Nanobody mutations against a Desulfobacter Nif11 domain-containing protein

Target, the Nif11 domain-containing protein from Desulfobacter: MTIQNAINFIRQAQHDNDFRSKLVKADTSQIRQEILDQNDLIFTPEEFEEAYSLTLFKCQHQENADALMAFRMWWIMLYRSPDSGVTSP

Starting nanobody, numbered sequentially along the chain: QVQLVESGGGVVQAGGSLRLSCAASGSGYRIITVAWYRQAPGNVRRLVAAIISSTGRANYEDSVRGRFTISRDNAENTVSLQMNSLKPEDTAIYYCNVVAQHRNTDGLEDSWGQGTQVTVSS

Computed backbone of the complex, before any changes:
Amino acid sequence: MTIQNAINFIRQAQHDNDFRSKLVKADTSQIRQEILDQNDLIFTPEEFEEAYSLTLFKCQHQENADALMAFRMWWIMLYRSPDSGVTSP
Amino acid sequence: QVQLVESGGGVVQAGGSLRLSCAASGSGYRIITVAWYRQAPGNVRRLVAAIISSTGRANYEDSVRGRFTISRDNAENTVSLQMNSLKPEDTAIYYCNVVAQHRNTDGLEDSWGQGTQVTVSS
């Protein structure tokens, strides 16, 4: 677990639709963690938020900052995972 | 859900100072990060400053570095933004944002305050 892993996750997941799709399709948080572990992308919530803030402040273009903020919202949504939604397997 | 109350906004002349406060209430969670965003009329919210609870590291937008200081009182669950040398371009609604983790479920949530207006007149 490192801040560098969180930075790598942000970089990879923003630009890899297939990787994001695998994370969304994971049936449990444990499967999601296994996917991350297999890719050497284990990080803590603090490491993600620090990586996000550092990356966001370095954006020089509004479009890149907007995309990163939307990505963070997507990531937090995965951790909220509905526990009783009709689309759950 | 964490409840947030912002305070400290107002109208000030350019070169002046304001101190914003954000008080969090609720139990059964740990704070991951606290941040201030601002939104000028016709624009989207932008990150201004953030502090990571576990490390105490603070990071700032380039335009406010050296003028603004974010700090956290862990005993009070209060975060402050000291804004010095204010400029008209700092005029915006300022929002407190908290990311917290529930101790029982490890679930994440983000919470937003209602916003406080800061107006800097020339």

Every structure described here, and every gain or loss in binding, is a computational estimate rather than a measurement.

1. The mutant with valine in place of Ile32, proline in place of Arg57 and alanine in place of Val99 is predicted to bind far more weakly than the starting nanobody, the initial template. In the template, Ile32 in CDR1 rests on the target's Pro45 and Glu46, Arg57 in CDR2 forms a salt bridge with its Glu50, and Val99 in CDR3 lies against its Glu49. The mutant cannot be placed reliably, and lost bulk, lost charge or proline's backbone constraint could each contribute.

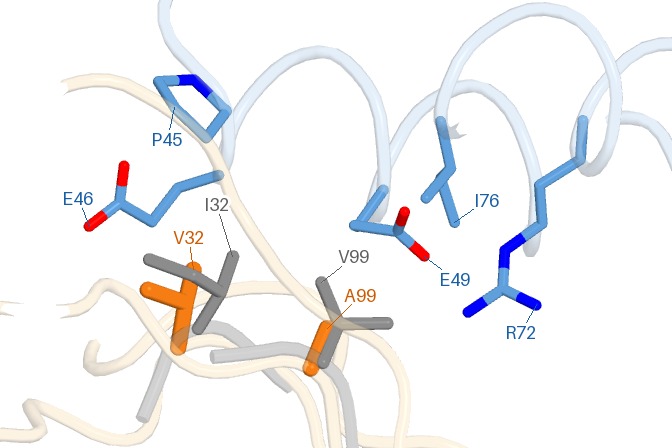
Valine at 32 and alanine at 99 are overlaid on the template's pose near target Pro45, Glu46 and Glu49, with old side chains gray, new ones orange and target residues blue. Dashes in these pictures mark polar contacts in a single prediction; some don't hold up in repeat predictions, and the text doesn't count them.

2. Once proline is introduced in place of Glu109, the nanobody becomes a much weaker predicted binder. This CDR3 glutamate has no lasting contact with the target, yet the mutant has no clear binding mode. Proline may distort the backbone between Leu108 and Asp110, two binder residues that do reach the target.

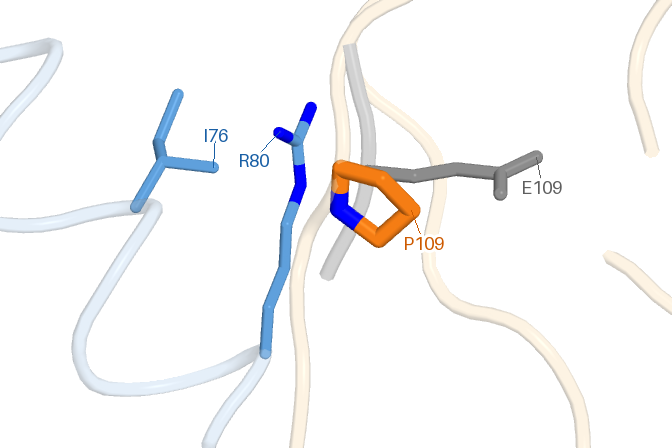
Proline in place of Glu109 is overlaid on the template's pose, with target Ile76 and Arg80.

3. Serine in place of Gly28, isoleucine in place of Gln101 and asparagine in place of His102 together underperform the template by a wide computed margin. Gly28 in CDR1 and His102 in CDR3 make no consistent contact, and Gln101 only grazes the target's Pro45. No dependable complex emerges, which these sparse contacts do not explain.

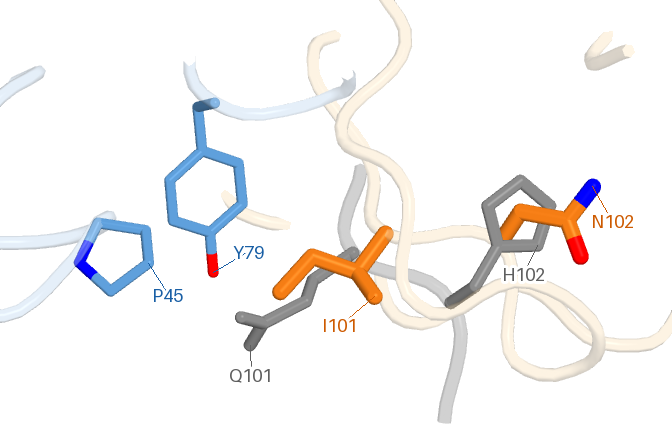
Isoleucine at 101 and asparagine at 102 appear with target Pro45 and Tyr79.

4. With proline in place of Ile32, predicted affinity is severely compromised. Isoleucine lies against the target's Pro45 and Glu46, whereas the mutant's placement is uncertain. Proline has less reach and no backbone amide hydrogen, so it may disturb both this packing and the shape of CDR1.

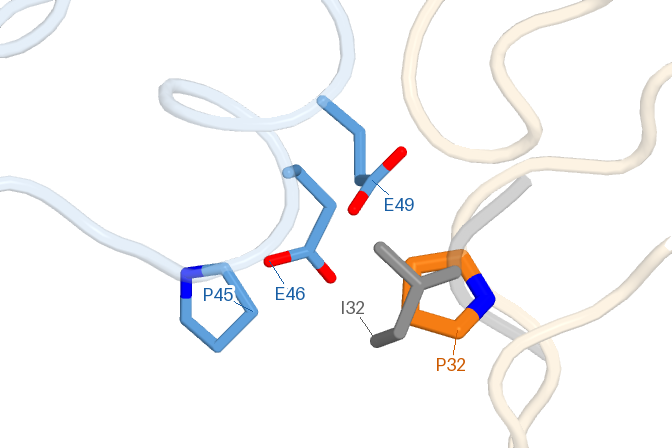
Proline in place of Ile32 is set on the template's pose beside target Pro45, Glu46 and Glu49.

5. For glutamate in place of Arg30, asparagine in place of Arg57 and valine in place of Leu108, the computed verdict is a greatly impaired binder. Glu30 loses the CDR1 salt bridge to the target's Glu46, and Asn57 merely brushes its Glu50. Val108 keeps leucine's packing against target Pro45 and Tyr79, while binder Ser54 gains hydrogen bonds to target Glu46. Losing two positive charges and adding a negative one beside an acidic helix is a likely cause, although no mutation is isolated.

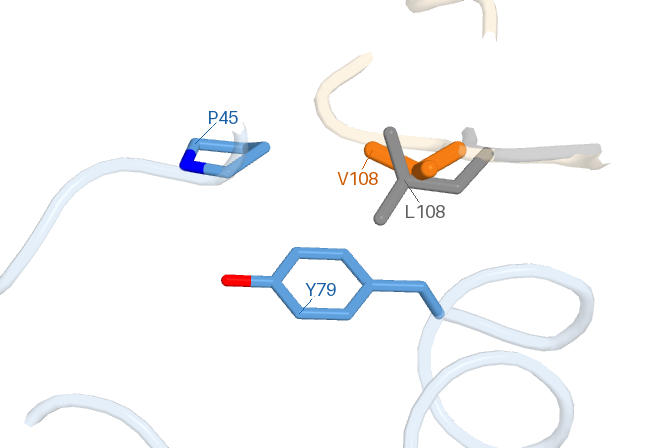
Valine in place of Leu108 is shown with target Pro45 and Tyr79.

6. The mutant with arginine in place of Gly107, set against the template, is a stronger predicted binder. Glycine at this CDR3 position only skims the target's Tyr79, whereas arginine lies against its Arg80. Despite their like charges, arginines can associate through their aliphatic stems or flat guanidinium groups. The binder's Asp106 also gains a hydrogen bond to target Ser29 and packing against Tyr79, suggesting that the loop as a whole seats better. This mutant becomes the template.

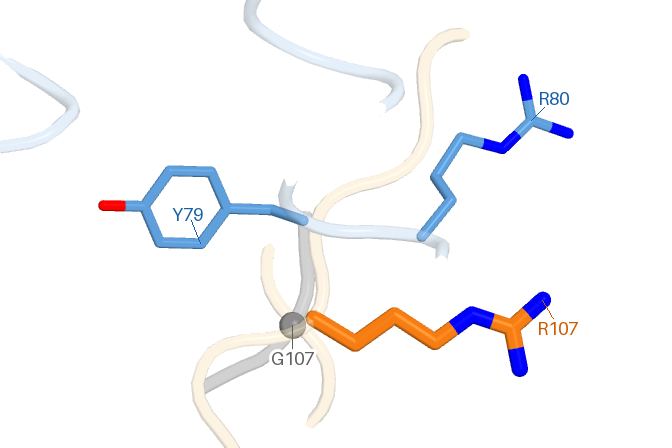
Arginine in place of Gly107 is shown with target Tyr79 and Arg80.

7. Once tyrosine stands in place of Ile32, the nanobody is expected to bind far more weakly than the new template. No reliable pose is found. The large aromatic ring may not fit where isoleucine meets the target's Pro45 and Glu46.

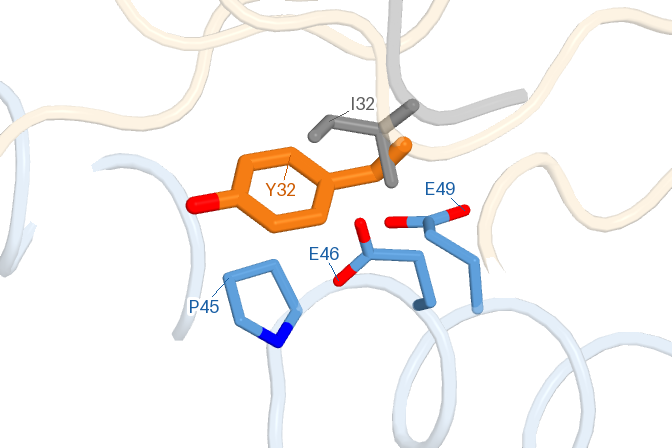
Tyrosine in place of Ile32 is overlaid on the template's pose near target Pro45, Glu46 and Glu49.

8. Lysine in place of Arg57 falls far short of the template in predicted binding. Both side chains lie against the target's Glu50 and form a salt bridge with it, so the contacts do not account for the loss. Arginine's broader array of hydrogen-bond donors may matter, since positive charge alone appears insufficient.

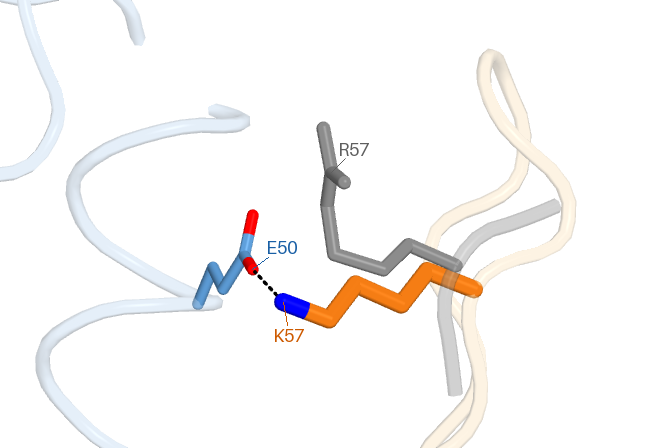
Lysine in place of Arg57 is shown with target Glu50.

9. With arginine in place of Thr33, serine in place of Asn97 and lysine in place of Leu108, modelled affinity drops sharply. In the template, Thr33 rests on the target's Glu49, Asn97 hydrogen-bonds to its Arg72, and Leu108 covers its Pro45 and Tyr79, with a backbone hydrogen bond to the latter. The mutant has no well-defined pose. Crowding at 33, shorter reach at 97 and charge on a nonpolar patch at 108 are all plausible causes.

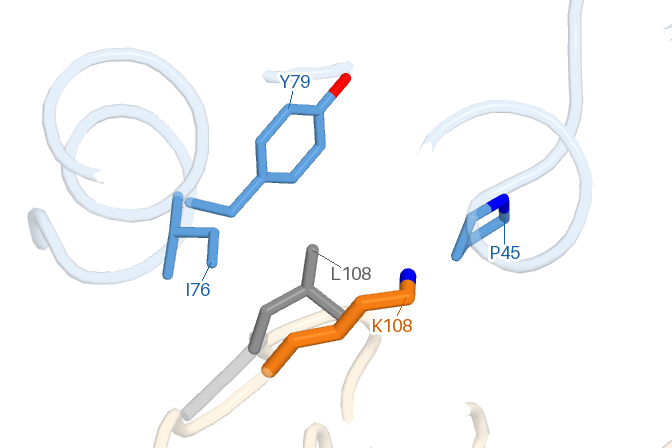
Lysine in place of Leu108 is set on the template's pose near target Pro45, Ile76 and Tyr79.

10. Asparagine in place of both Arg30 and Gln101, with glutamine in place of Leu108, gives a binder predicted to be badly impaired. Its contacts cannot be assigned with confidence. Gln101 has little contact to lose, but neutral Asn30 cannot reproduce the salt bridge to target Glu46, and polar Gln108 is probably a poorer partner for target Pro45 and Tyr79.

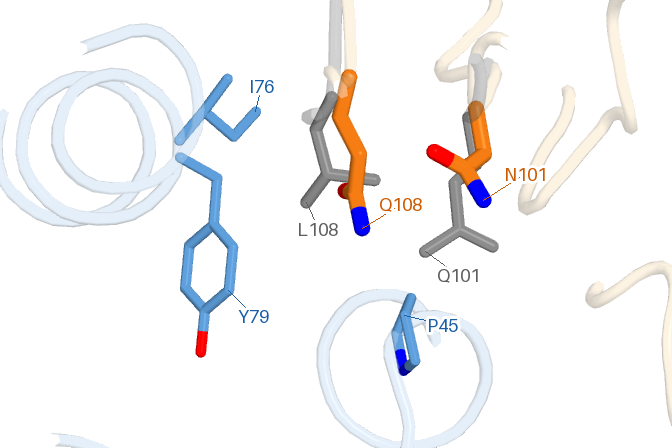
Glutamine at 108 and asparagine at 101 are overlaid on the template's pose near target Pro45, Ile76 and Tyr79.

11. The mutant with arginine in place of Asn59 is computed to be a far weaker binder than the template. Asn59 in CDR2 sits against the target's Leu54 and Phe57, and the mutant yields no trustworthy complex. A long, charged side chain may be hard to accommodate on this hydrophobic surface, even though target Glu50 is nearby.

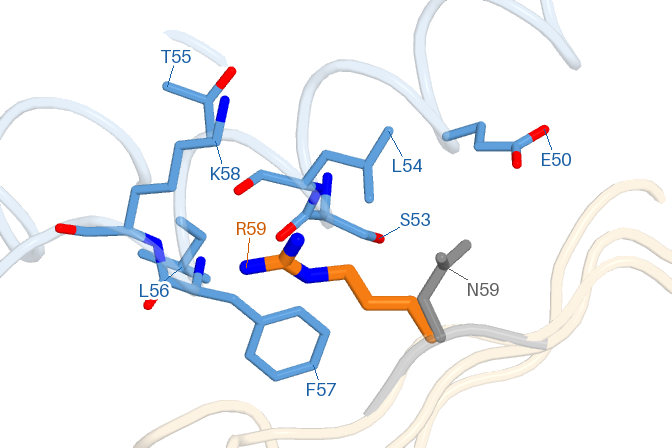
Arginine in place of Asn59 is set on the template's pose near target Glu50, Leu54, Phe57 and Lys58.

12. Once valine is introduced in place of Ile32, and leucine in place of both Ala50 and Arg57, predicted binding becomes much weaker. Val32 still meets target Pro45 and Glu46. Leu50 in CDR2 only grazes target Glu49 and Ser53, adding little to alanine's light touch on the latter. Leu57 stays against target Glu50 but forms no salt bridge. Elsewhere, binder Asn59 gains a hydrogen bond to target Ser53, and binder Ile52 loses its packing against target Glu49. The missing salt bridge is a reasonable suspect, though the three effects cannot be separated.

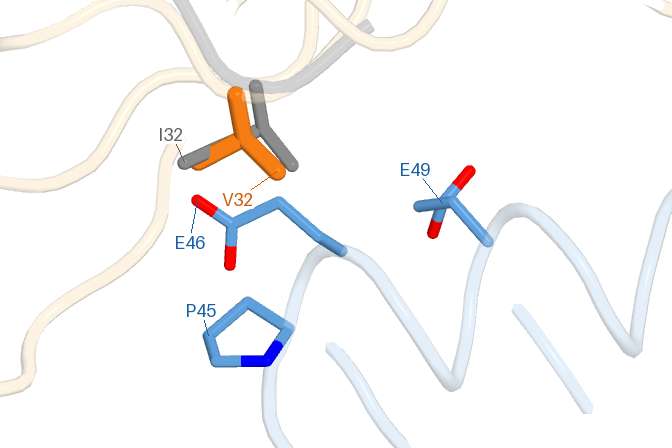
Valine in place of Ile32 is shown with target Pro45, Glu46 and Glu49.

13. Threonine in place of Ile32, leucine in place of Ile52 and lysine in place of Asn97 are together predicted to underperform the template heavily. No convincing pose results. Threonine adds polarity beside target Pro45, leucine reshapes a side chain that spans target Glu46, Glu49 and Glu50, and lysine puts a positive charge where asparagine bonds to target Arg72. Any of these could be costly.

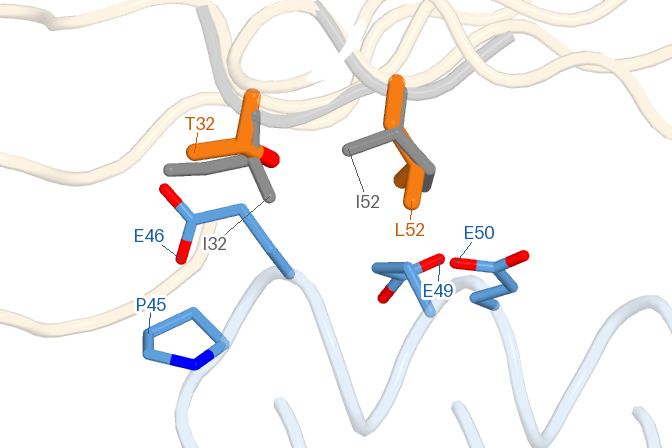
Leucine at 52 and threonine at 32 are overlaid on the template's pose near target Pro45, Glu46, Glu49 and Glu50.

14. With leucine in place of both Ile32 and Arg107, and tyrosine in place of Leu108, computed affinity is greatly reduced. Leu32 and Tyr108 keep their predecessors' contacts, but Leu107 lies against target Ser81 instead of Arg80. Packing is also lost between binder Asp106 and target Tyr79, and between binder Ile52 and target Glu49. The loss may partly reflect undoing the arrangement that comes with Arg107.

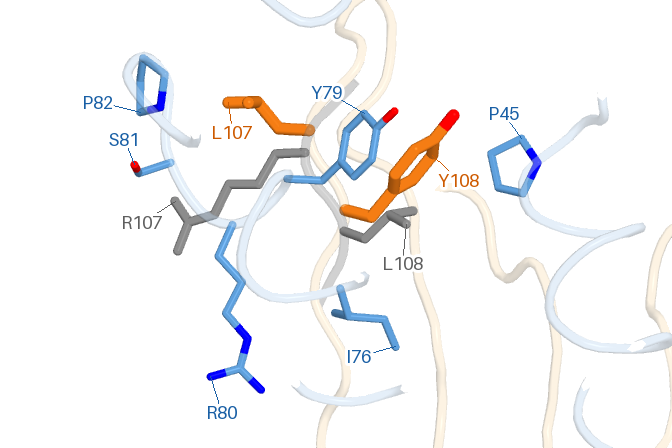
Tyrosine at 108 and leucine at 107 appear with target Pro45, Tyr79, Arg80 and Ser81.

15. For asparagine in place of Ile32, threonine in place of Asn59 and glutamine in place of Asn97, the prediction is a severely impaired binder. The pose is unresolved, so any explanation is tentative. Asn32 offers less nonpolar surface to target Pro45, branched Thr59 may fit differently against target Leu54 and Phe57, and longer Gln97 may misalign the hydrogen bond to target Arg72.

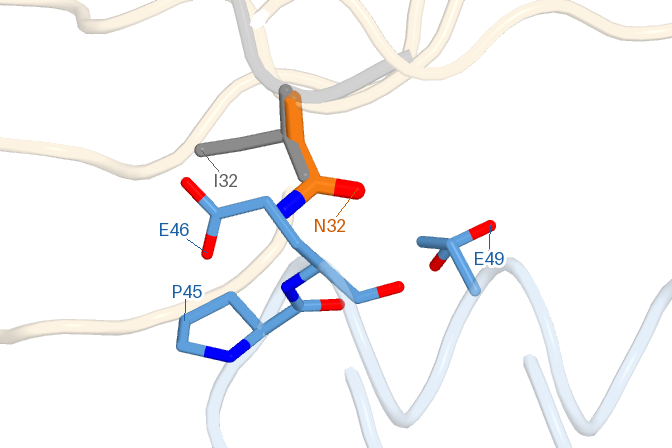
Asparagine in place of Ile32 is set on the template's pose beside target Pro45, Glu46 and Glu49.

16. The mutant with phenylalanine in place of Tyr29, serine in place of Thr33 and arginine in place of Ser54 is a stronger predicted binder than the template. Ser33 in CDR1 keeps threonine's packing against target Glu49 and adds a hydrogen bond to it. Neither aromatic residue at 29 makes lasting contact, and Arg54, like serine, only brushes target Glu46. The new hydrogen bond is the most visible explanation, but longer-range attraction between Arg54 and the acidic helix could also help. All three mutations pass into the template.

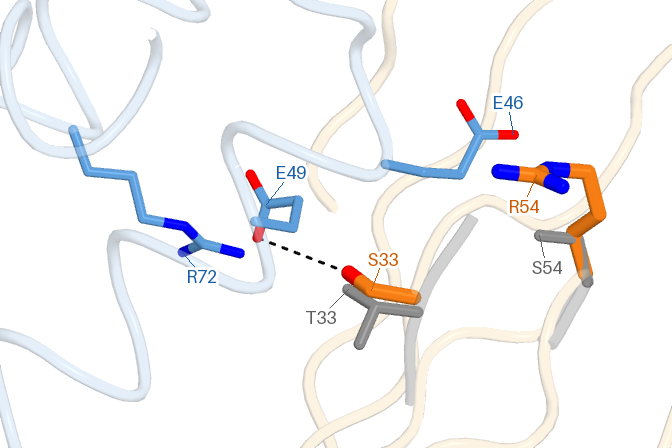
Serine at 33 and arginine at 54 appear with target Glu46, Glu49 and Arg72.

17. Once lysine is put in place of Arg57 in this template, the nanobody becomes a weaker predicted binder. Arginine's packing and salt bridge with target Glu50 give way to a glancing contact, and the binder's framework Arg46 loses its hydrogen bond to target Gln62. Together with mutant 8, this suggests a preference for the guanidinium group, whether or not lysine keeps the bridge.

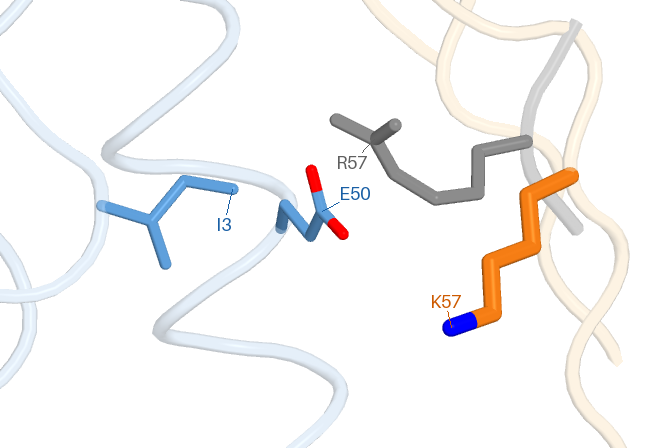
Lysine in place of Arg57 is shown with target Ile3 and Glu50.

The best design is mutant 16, which carries Phe29, Ser33, Arg54 and Arg107 and is predicted to bind far better than the starting nanobody.

Its sequence: QVQLVESGGGVVQAGGSLRLSCAASGSGFRIISVAWYRQAPGNVRRLVAAIISRTGRANYEDSVRGRFTISRDNAENTVSLQMNSLKPEDTAIYYCNVVAQHRNTDRLEDSWGQGTQVTVSS

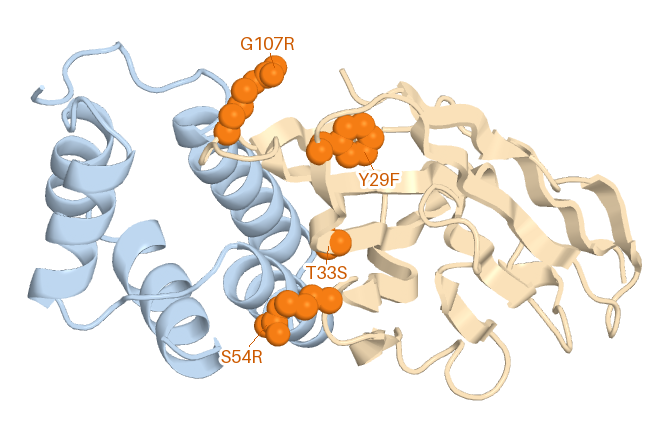
The whole final complex shows the target in pale blue and the binder in pale orange, with side chains that differ from the start as orange spheres.

The predictions favor a binder that meets the target's acidic helix with both charge and close fit. Arginines at binder positions 30 and 57 pair with target Glu46 and Glu50, and a small hydroxyl side chain at 33 bonds to target Glu49. The binder's Ile32, Ile52 and Val99 supply branched nonpolar packing along the same stretch. Farther along, binder Leu47, Asn59 and Glu61 gather around target Phe57, while framework Tyr37 and Arg46 hydrogen-bond to target Tyr52 and Gln62.

In CDR3, the favored arrangement has Asp106 bonding to target Ser29, Arg107 lying against target Arg80 and bonding to its backbone, and Leu108 resting on target Tyr79. An amide at 97 and a carboxylate at 110 engage target Arg72.

The predictions disfavor proline at binder positions 32 and 109, tyrosine at 32, lysine at 57 and arginine at 59, each tested alone. Replacements of Arg30, Asn97 and Leu108 also fare poorly, though they are tested only in combination. Positive charge appears to suit this target only where the side chain also fits.